A binder for this site on bacterial 3-oxoacyl-[acyl-carrier-protein] reductase faces a mixed chemical problem: it must cover exposed proline and phenylalanine rings while accommodating the acidic and basic side chains around them.

The target sequence is: MENSDYRTVLVTGAASGIGRNIAEAFLRDGSKVHICDSSEPFVSDFLEANPMATATIADVSDNDGVERTFEDLEKHYGGLDTLILNAGIAGPTGAVEEITTDEWERCLAVNLSGSFYLVRLAVPLLKQRGSGCIITIASNAGLFGCPYRSPYVASKWAMIGLMKTWAMELGPHNIRVNAVCPTAVEGPRIEGVIARDAEKRDLTTKEIRDVYERQSSMRTFVTADDVSEMVLFIASDRCARISGQAIAVDGNTETLANWLDN

The starting design, an 84-residue minibinder, is: GSSSSSSDDDDEDDVRAQLYFYAKKLGLSLDDADSGSASSSSSSSSDDDDDDYEAYVDALMKKFTLIELQRIAIELYRAYKRSR

Structure prediction before any mutation:
């Protein structure tokens, strides 16, 4: 269809949190949006608030669920212009020897394998369009080491490597591939991370929040809107020559060290 | 403790974080919203204590199924968005 105002976008993990904020930002911008998310109640609420959007209930670590997502996407829209890889879990917080192998495998299955499953099915559709954009929502934990977060760090660093590789492969097909690397984004996920860390260290959540805020030169977390604005910009024609980049939205992360005595 | 890597365990961790976050941001439990008491939002009652929010969320997690908890979290989210 020749309507440049109606770009088709898939956002994963998009029924709540940052992913929902991104999906709703694309909708306000006039895009056609399909989401996937594992939570039926959150998906139902998303669709109630956004009746023009469509959704698949799926866990991205389940390849059959990813296949259903693309079947539904093709049925509704016939193609794809932009893929936002946002589905992910925080993973365990703990010393490396205390993290179980099941916790390790689960974090990698969602954050890393699920992203691969999505990209391998998205690429033929993007190539068929003759242009496209893939954005992974990574993290500053994909650019730095982060104590107590081994599976999350591994998954996010791997996604930076894959993003750069895919940018090389897909560049000849006019498909741009980038990563947005936020610091802590205000919301339930970071509060859960802070709470678990505070419990493990027997400190208040305020003390732990102060540690995490000091990791950034601007001494702040970012908002879901800060992330969404960068995502929309990177997806736009104004970023036509931006590919293969890890772009931080973080107020300048200096370190992810989280010691109290540093 | 140890944690399971199943998808239900991840969803339970996620919904717990949401319930805690929104209850804390609203300054009220779900029951406090029904009571209509102004003292529950601004007074020094247990609503400002992190342990009280955790205890309330723990009670919800024991009482309700994952689907019910997600729906409670949605109600708190909607209330939070209206208060913003």
């Amino acid at each position: 269809m020749e309507n440049s105002d109606y770009r088709t976008v898939l956002v994963t993990g998009a029924a709540s949190g940052i992913g929902r904020n991104i999906a709703e930002a694309f909708l306000r911008d006039g895009s056609k949006v399909h989401i996937c998310d594992s939570s039926e109640p959150f998906v139902s609420d998303f669709l109630e608030a956004n009746p023009m959007a469509t959704a698949t209930i799926a866990d991205v670590s389940d390849n059959d669920g990813v296949e259903r997502t693309f079947e539904d996407l093709e049925k509704h829209y016939g193609g794809l212009d932009t893929l936002i890889l946002n589905a992910g879990i925080a993973g365990p917080t703990g010393a490396v020897e205390e993290i179980t192998t099941d916790e390790w495998e689960r974090c990698l299955a969602v954050n890393l394998s699920g992203s691969f499953y999505l990209v391998r099915l998205a690429v033929p559709l993007l190539k068929q369009r003759g242009s496209g954009c893939i954005i992974t929502i990574a993290s500053n934990a994909g650019l730095f080491g982060c104590p107590y977060r081994s599976p999350y760090v591994a998954s996010k660093w791997a996604m930076i490597g894959l993003m750069k590789t895919w940018a090389m492969e897909l560049g000849p097909h006019n498909i741009r591939v980038n990563a947005v690397c936020p610091t802590a984004v205000e919301g339930p996920r970071i509060e859960g991370v802070i709470a678990r860390d505070a419990e493990k260290r027997d400190l208040t959540t305020k003390e732990i929040r102060d540690v995490y805020e000091r990791q950034s030169s601007m001494r702040t977390f970012v908002t879901a809107d800060d992330v969404s604005e960068m995502v929309l910009f990177i997806a736009s024609d104004r970023c036509a020559r931006i590919s293969g980049q890890a772009i931080a939205v973080d107020g300048n992360t200096e370190t992810l060290a989280n010691w109290l005595d540093n | 403790g140890s944690s399971s890597s199943s998808s239900d365990d991840d969803d339970e961790d996620d919904v717990r974080a949401q319930l805690y976050f929104y209850a804390k941001k609203l300054g009220l439990s779900l029951d406090d919203a029904d009571s209509g008491s102004a003292s529950s939002s601004s007074s020094s009652s247990s609503d400002d204590d992190d342990d009280d929010y955790e205890a309330y969320v723990d009670a919800l997690m024991k009482k309700f199924t994952l689907i019910e908890l997600q729906r409670i979290a949605i109600e708190l989210y909607r209330a939070y968005k209206r208060s913003r």

Every structure and effect described here comes from prediction, with no binding measured. Each candidate is made from, and compared with, the best binder so far, called the working design.

The first candidate, S5A/F21K, changes two residues in the binder's first helix. Ser5 has no stable contact, while Phe21 lies against target Gly187, Pro188 and Glu191. The pair is predicted to be strongly deleterious, and no reliable pose emerges. Losing the ring is the likelier cause, though the edits are not separated.

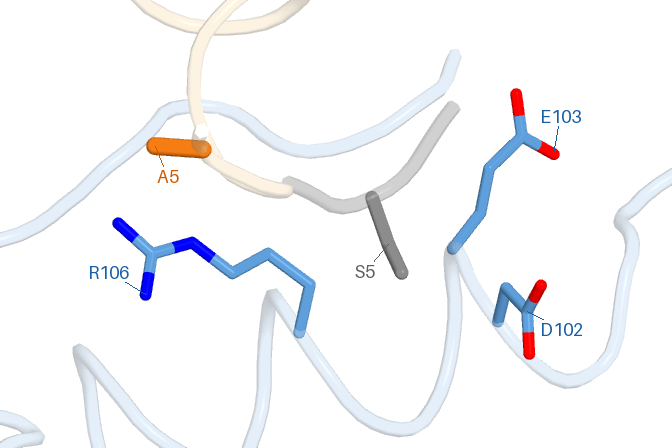
S5A, laid onto the earlier pose near target Asp102, Glu103 and Arg106, with the old side chain gray, the new one orange and target residues blue. These views use one predicted model apiece and draw its polar contacts as dashes; the description keeps to bonds found in a majority of the models.

In the binder's third helix, I74V shortens an isoleucine that rests on target Pro41, Phe42 and Asp45. Predicted binding is improved, and the edit is kept. Valine reaches the same residues, while binder Gln70 loses touch with target Phe42. A smaller branched side chain may fit more comfortably, but the contacts offer no clear explanation.

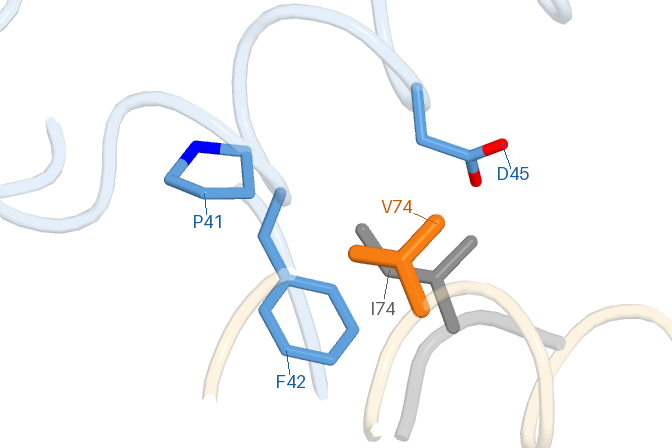
I74V beside target Pro41, Phe42 and Asp45.

A17D/F21Y returns to the first helix, where Ala17 touches target Pro188 and Phe21 covers target Gly187, Pro188 and Glu191. The modelled interface improves, and both edits join the working design. Asp17 stays against the proline and adds a salt bridge to target Arg196, while Tyr21 preserves the ring's contacts. The charge pair is a plausible reason, although the hydroxyl could also contribute.

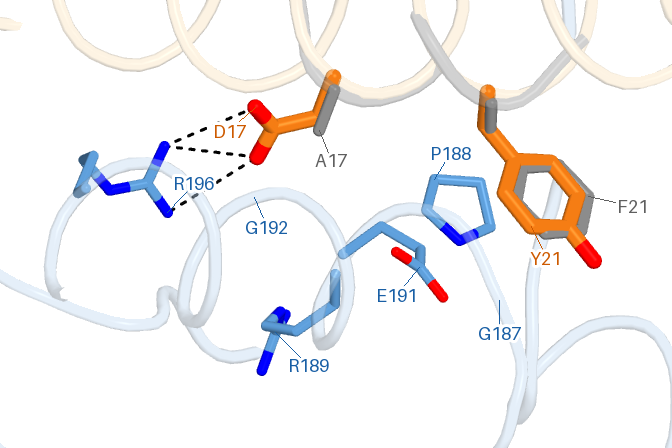
A17D/F21Y with target Gly187, Pro188, Glu191 and Arg196.

D17N/Y22V neutralizes that aspartate and replaces Tyr22, another binder ring on target Pro188. This is predicted to weaken binding. Asn17 still touches the proline but forms no salt bridge, and Val22 makes no lasting contact. Elsewhere, binder Tyr77 leaves target Arg20 and binder Gln70 gains a hydrogen bond to target Ser39. Either edit could be responsible.

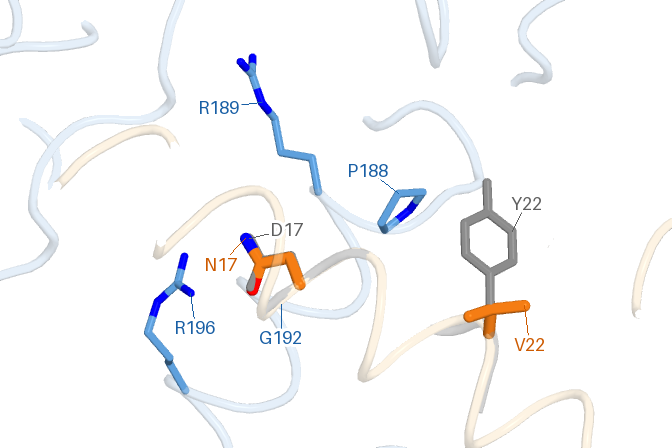
D17N/Y22V near target Pro188 and Arg196.

Y77F removes the hydroxyl from the binder tyrosine lying against target Arg20. The edit is predicted to be neutral and is not kept. Phenylalanine holds the same contact, suggesting that the ring is sufficient.

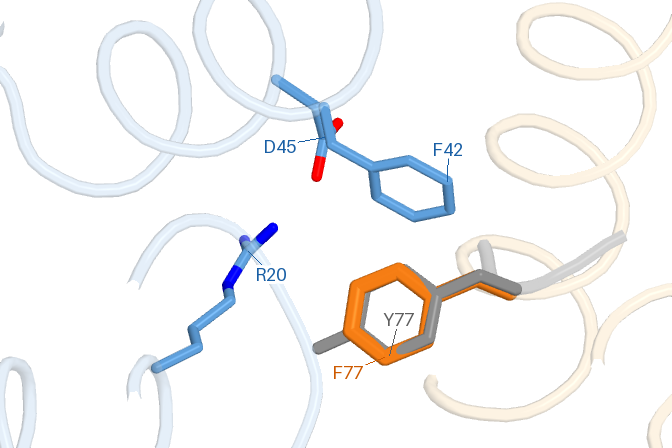
Y77F with target Arg20, Phe42 and Asp45.

Y21Q puts a flexible amide in place of the ring covering target Gly187, Pro188 and Glu191. Predicted binding is sharply reduced, and the binder has no dependable pose. This single edit isolates position 21. An aromatic face probably supplies broad, rigid packing against the proline and neighboring backbone that glutamine cannot.

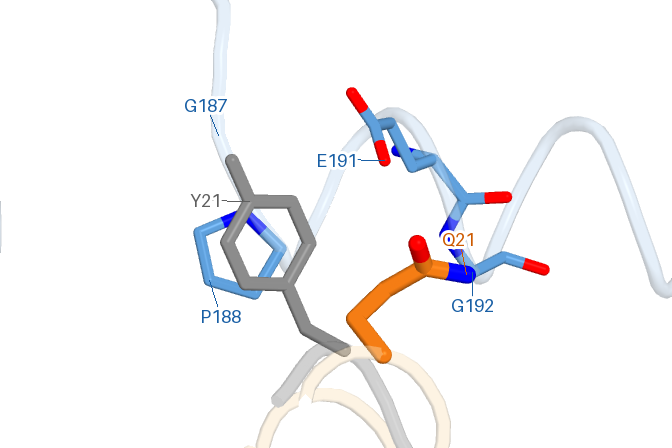
Y21Q beside target Gly187, Pro188 and Glu191.

The next candidate is D13E/Q18M. Binder Asp13 has no consistent partner, and Gln18 touches target Phe42 and Pro188. Predicted binding is essentially unchanged, so the working design stands. Glu13 reaches target Arg196 to form a salt bridge, and Met18 retains the glutamine's contacts. The extra bridge may add little because binder Asp17 already engages that arginine.

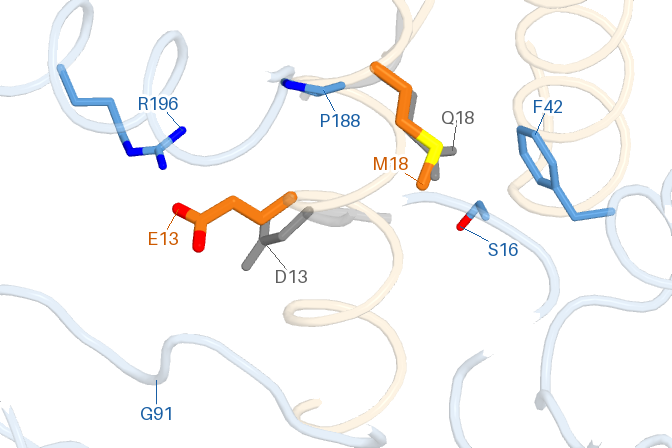
D13E/Q18M with target Phe42, Pro188 and Arg196.

Y21L/I67S alters both the tyrosine over target Gly187, Pro188 and Glu191 and the third-helix isoleucine on target Pro41. The modelled interface deteriorates badly. Leu21 misses the glycine, and Ser67 only grazes Pro41. Binder Gln70 gains contacts, but binder Asp10 loses its salt bridge to target Arg106, binder Asp50 its hydrogen bond to target Thr205, and binder Ala73 its packing on target Phe42. Reduced coverage of both prolines may unsettle the whole binder.

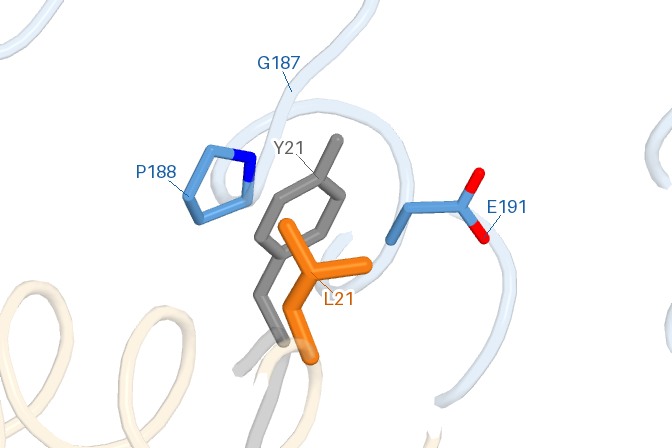
Y21L with target Gly187, Pro188 and Glu191.

In S7E/Y22A, the outgoing Ser7 brushes target Asp59 and Arg106, and Tyr22 sits on target Pro188. The pair is predicted to be harmful. Glu7 packs against Arg106 and binder Lys24 gains a salt bridge to target Glu191, but Ala22 falls short of the target and binder Tyr77 again leaves target Arg20. Both candidates that shrink Tyr22 fare worse, which implicates its ring without isolating it.

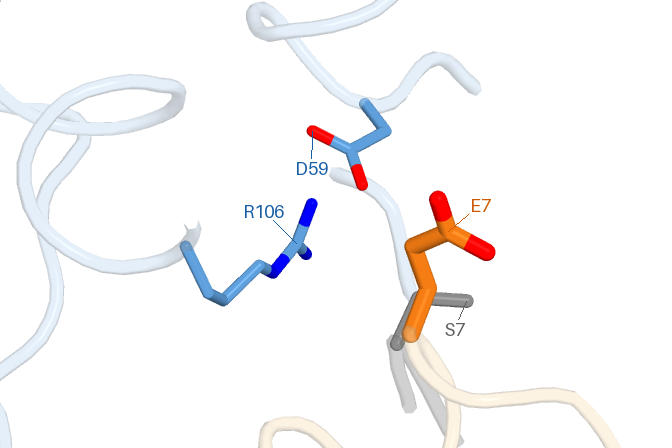
S7E near target Asp59 and Arg106.

R71Q/R78D replaces two third-helix arginines: Arg71 leans on target Pro41, and Arg78 forms salt bridges with target Asp45 and Glu48. The change is predicted to weaken binding greatly. Gln71 scarcely reaches the proline, and Asp78 puts a negative charge near Asp45. Trading attraction for repulsion is the likely problem, perhaps compounded by the lost packing.

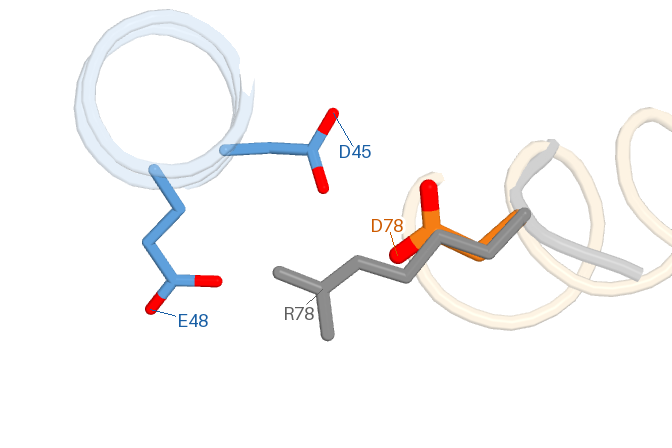
R78D facing target Asp45 and Glu48.

E12L/E54A removes glutamates from the binder's first and second helices, neither in steady contact with the target. The edits are predicted to be harmless but bring no gain and are dropped. The replacements also stay clear of the target, which probably explains the tolerance.

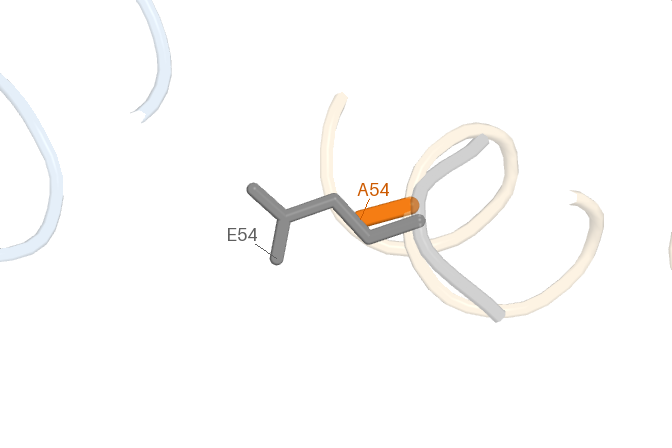
E54A, with no target residue close enough to draw.

Y21K/Y77K puts lysines in place of the rings on target Gly187, Pro188 and Glu191 and on target Arg20, respectively. Predicted binding is severely reduced, with no trustworthy pose. Lysine at 21 again lacks a flat packing face, and Lys77 might repel Arg20, though its share cannot be determined.

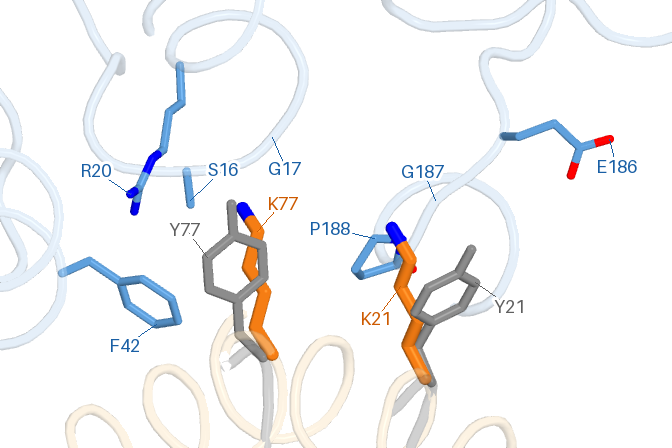
Y21K/Y77K laid onto the earlier pose, with target Arg20, Phe42, Gly187 and Pro188.

D11K/S37N reverses the charge of Asp11, which skims target Ser38, and changes Ser37, a binder loop residue with no regular contact. The pair is predicted to be beneficial and is carried forward. Lys11 forms a salt bridge with target Asp59, although it also approaches the positive target Arg106. Asn37 finds no partner, and binder Gln70 now packs on target Ser39. The bridge plausibly outweighs the repulsion, but neither edit is tested alone.

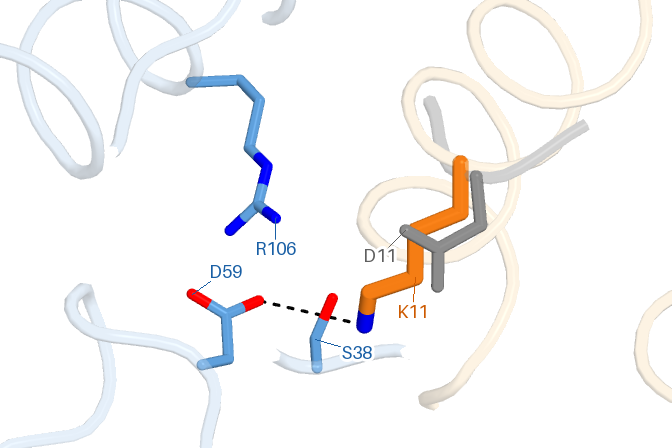
D11K with target Ser38, Asp59 and Arg106.

S7R/Y21N revisits the serine at the edge of target Asp59 and Arg106 and the tyrosine on target Gly187, Pro188 and Glu191. This candidate is predicted to be highly deleterious. Arg7 packs against Arg106, and Asn21 loses the glycine contact. Binder Tyr20 and Asp50 gain packing on target Ala195 and Thr205, respectively, apparently without compensating. The missing ring fits the earlier pattern, though adjacent arginines could also hurt.

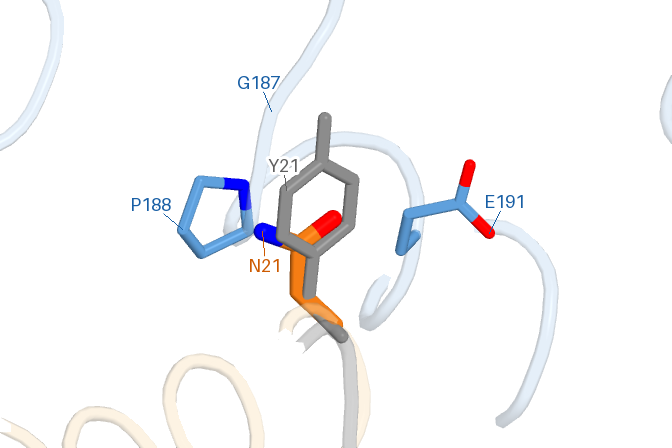
Y21N beside target Gly187, Pro188 and Glu191.

S46G changes a binder loop serine with no persistent target contact. It is predicted to be neutral and is set aside. Glycine likewise stays away from the target, and although binder Asp10 loses its packing on target Arg106, that seems to cost little.

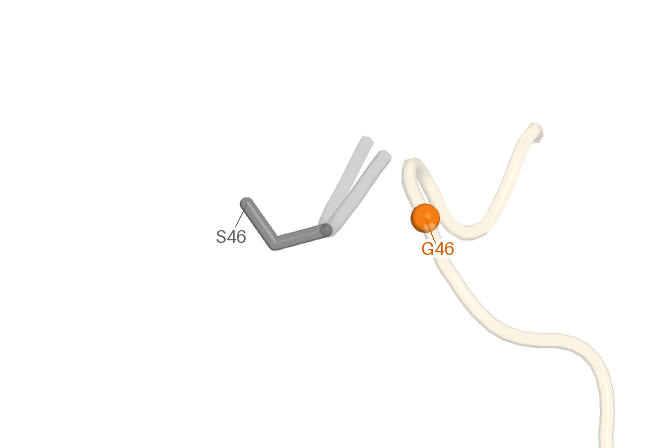
S46G, with the old binder laid onto the new pose and no target residue close enough to draw.

The best design overall carries D11K/A17D/F21Y/S37N/I74V. Its modelled interface is confident, and its predicted binding is much improved over the start.

Its sequence is: GSSSSSSDDDKEDDVRDQLYYYAKKLGLSLDDADSGNASSSSSSSSDDDDDDYEAYVDALMKKFTLIELQRIAVELYRAYKRSR

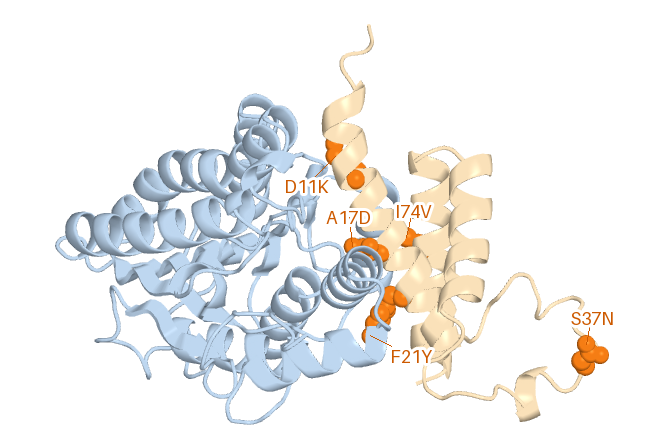
The final complex, with the target pale blue, the binder pale orange and side chains that differ from the start as orange spheres.

Above all, the predictions favor an aromatic ring at binder position 21, covering target Gly187, Pro188 and Glu191. Every candidate with lysine, glutamine, leucine or asparagine there does far worse. They also favor keeping binder Tyr22 on the same proline, and valine over isoleucine at 74, against target Pro41 and Phe42. Binder Ile67 and Arg71 appear worth retaining on Pro41, and either tyrosine or phenylalanine serves at 77, against target Arg20.

Around this packing, the predictions favor complementary charges, on evidence from paired edits: binder Asp17 for target Arg196, binder Lys11 for target Asp59, and binder Arg78 for target Asp45 and Glu48. They argue against shrinking the side chains that cover the prolines, except for the modest trim at 74, and against placing an acid opposite the target's acidic patch.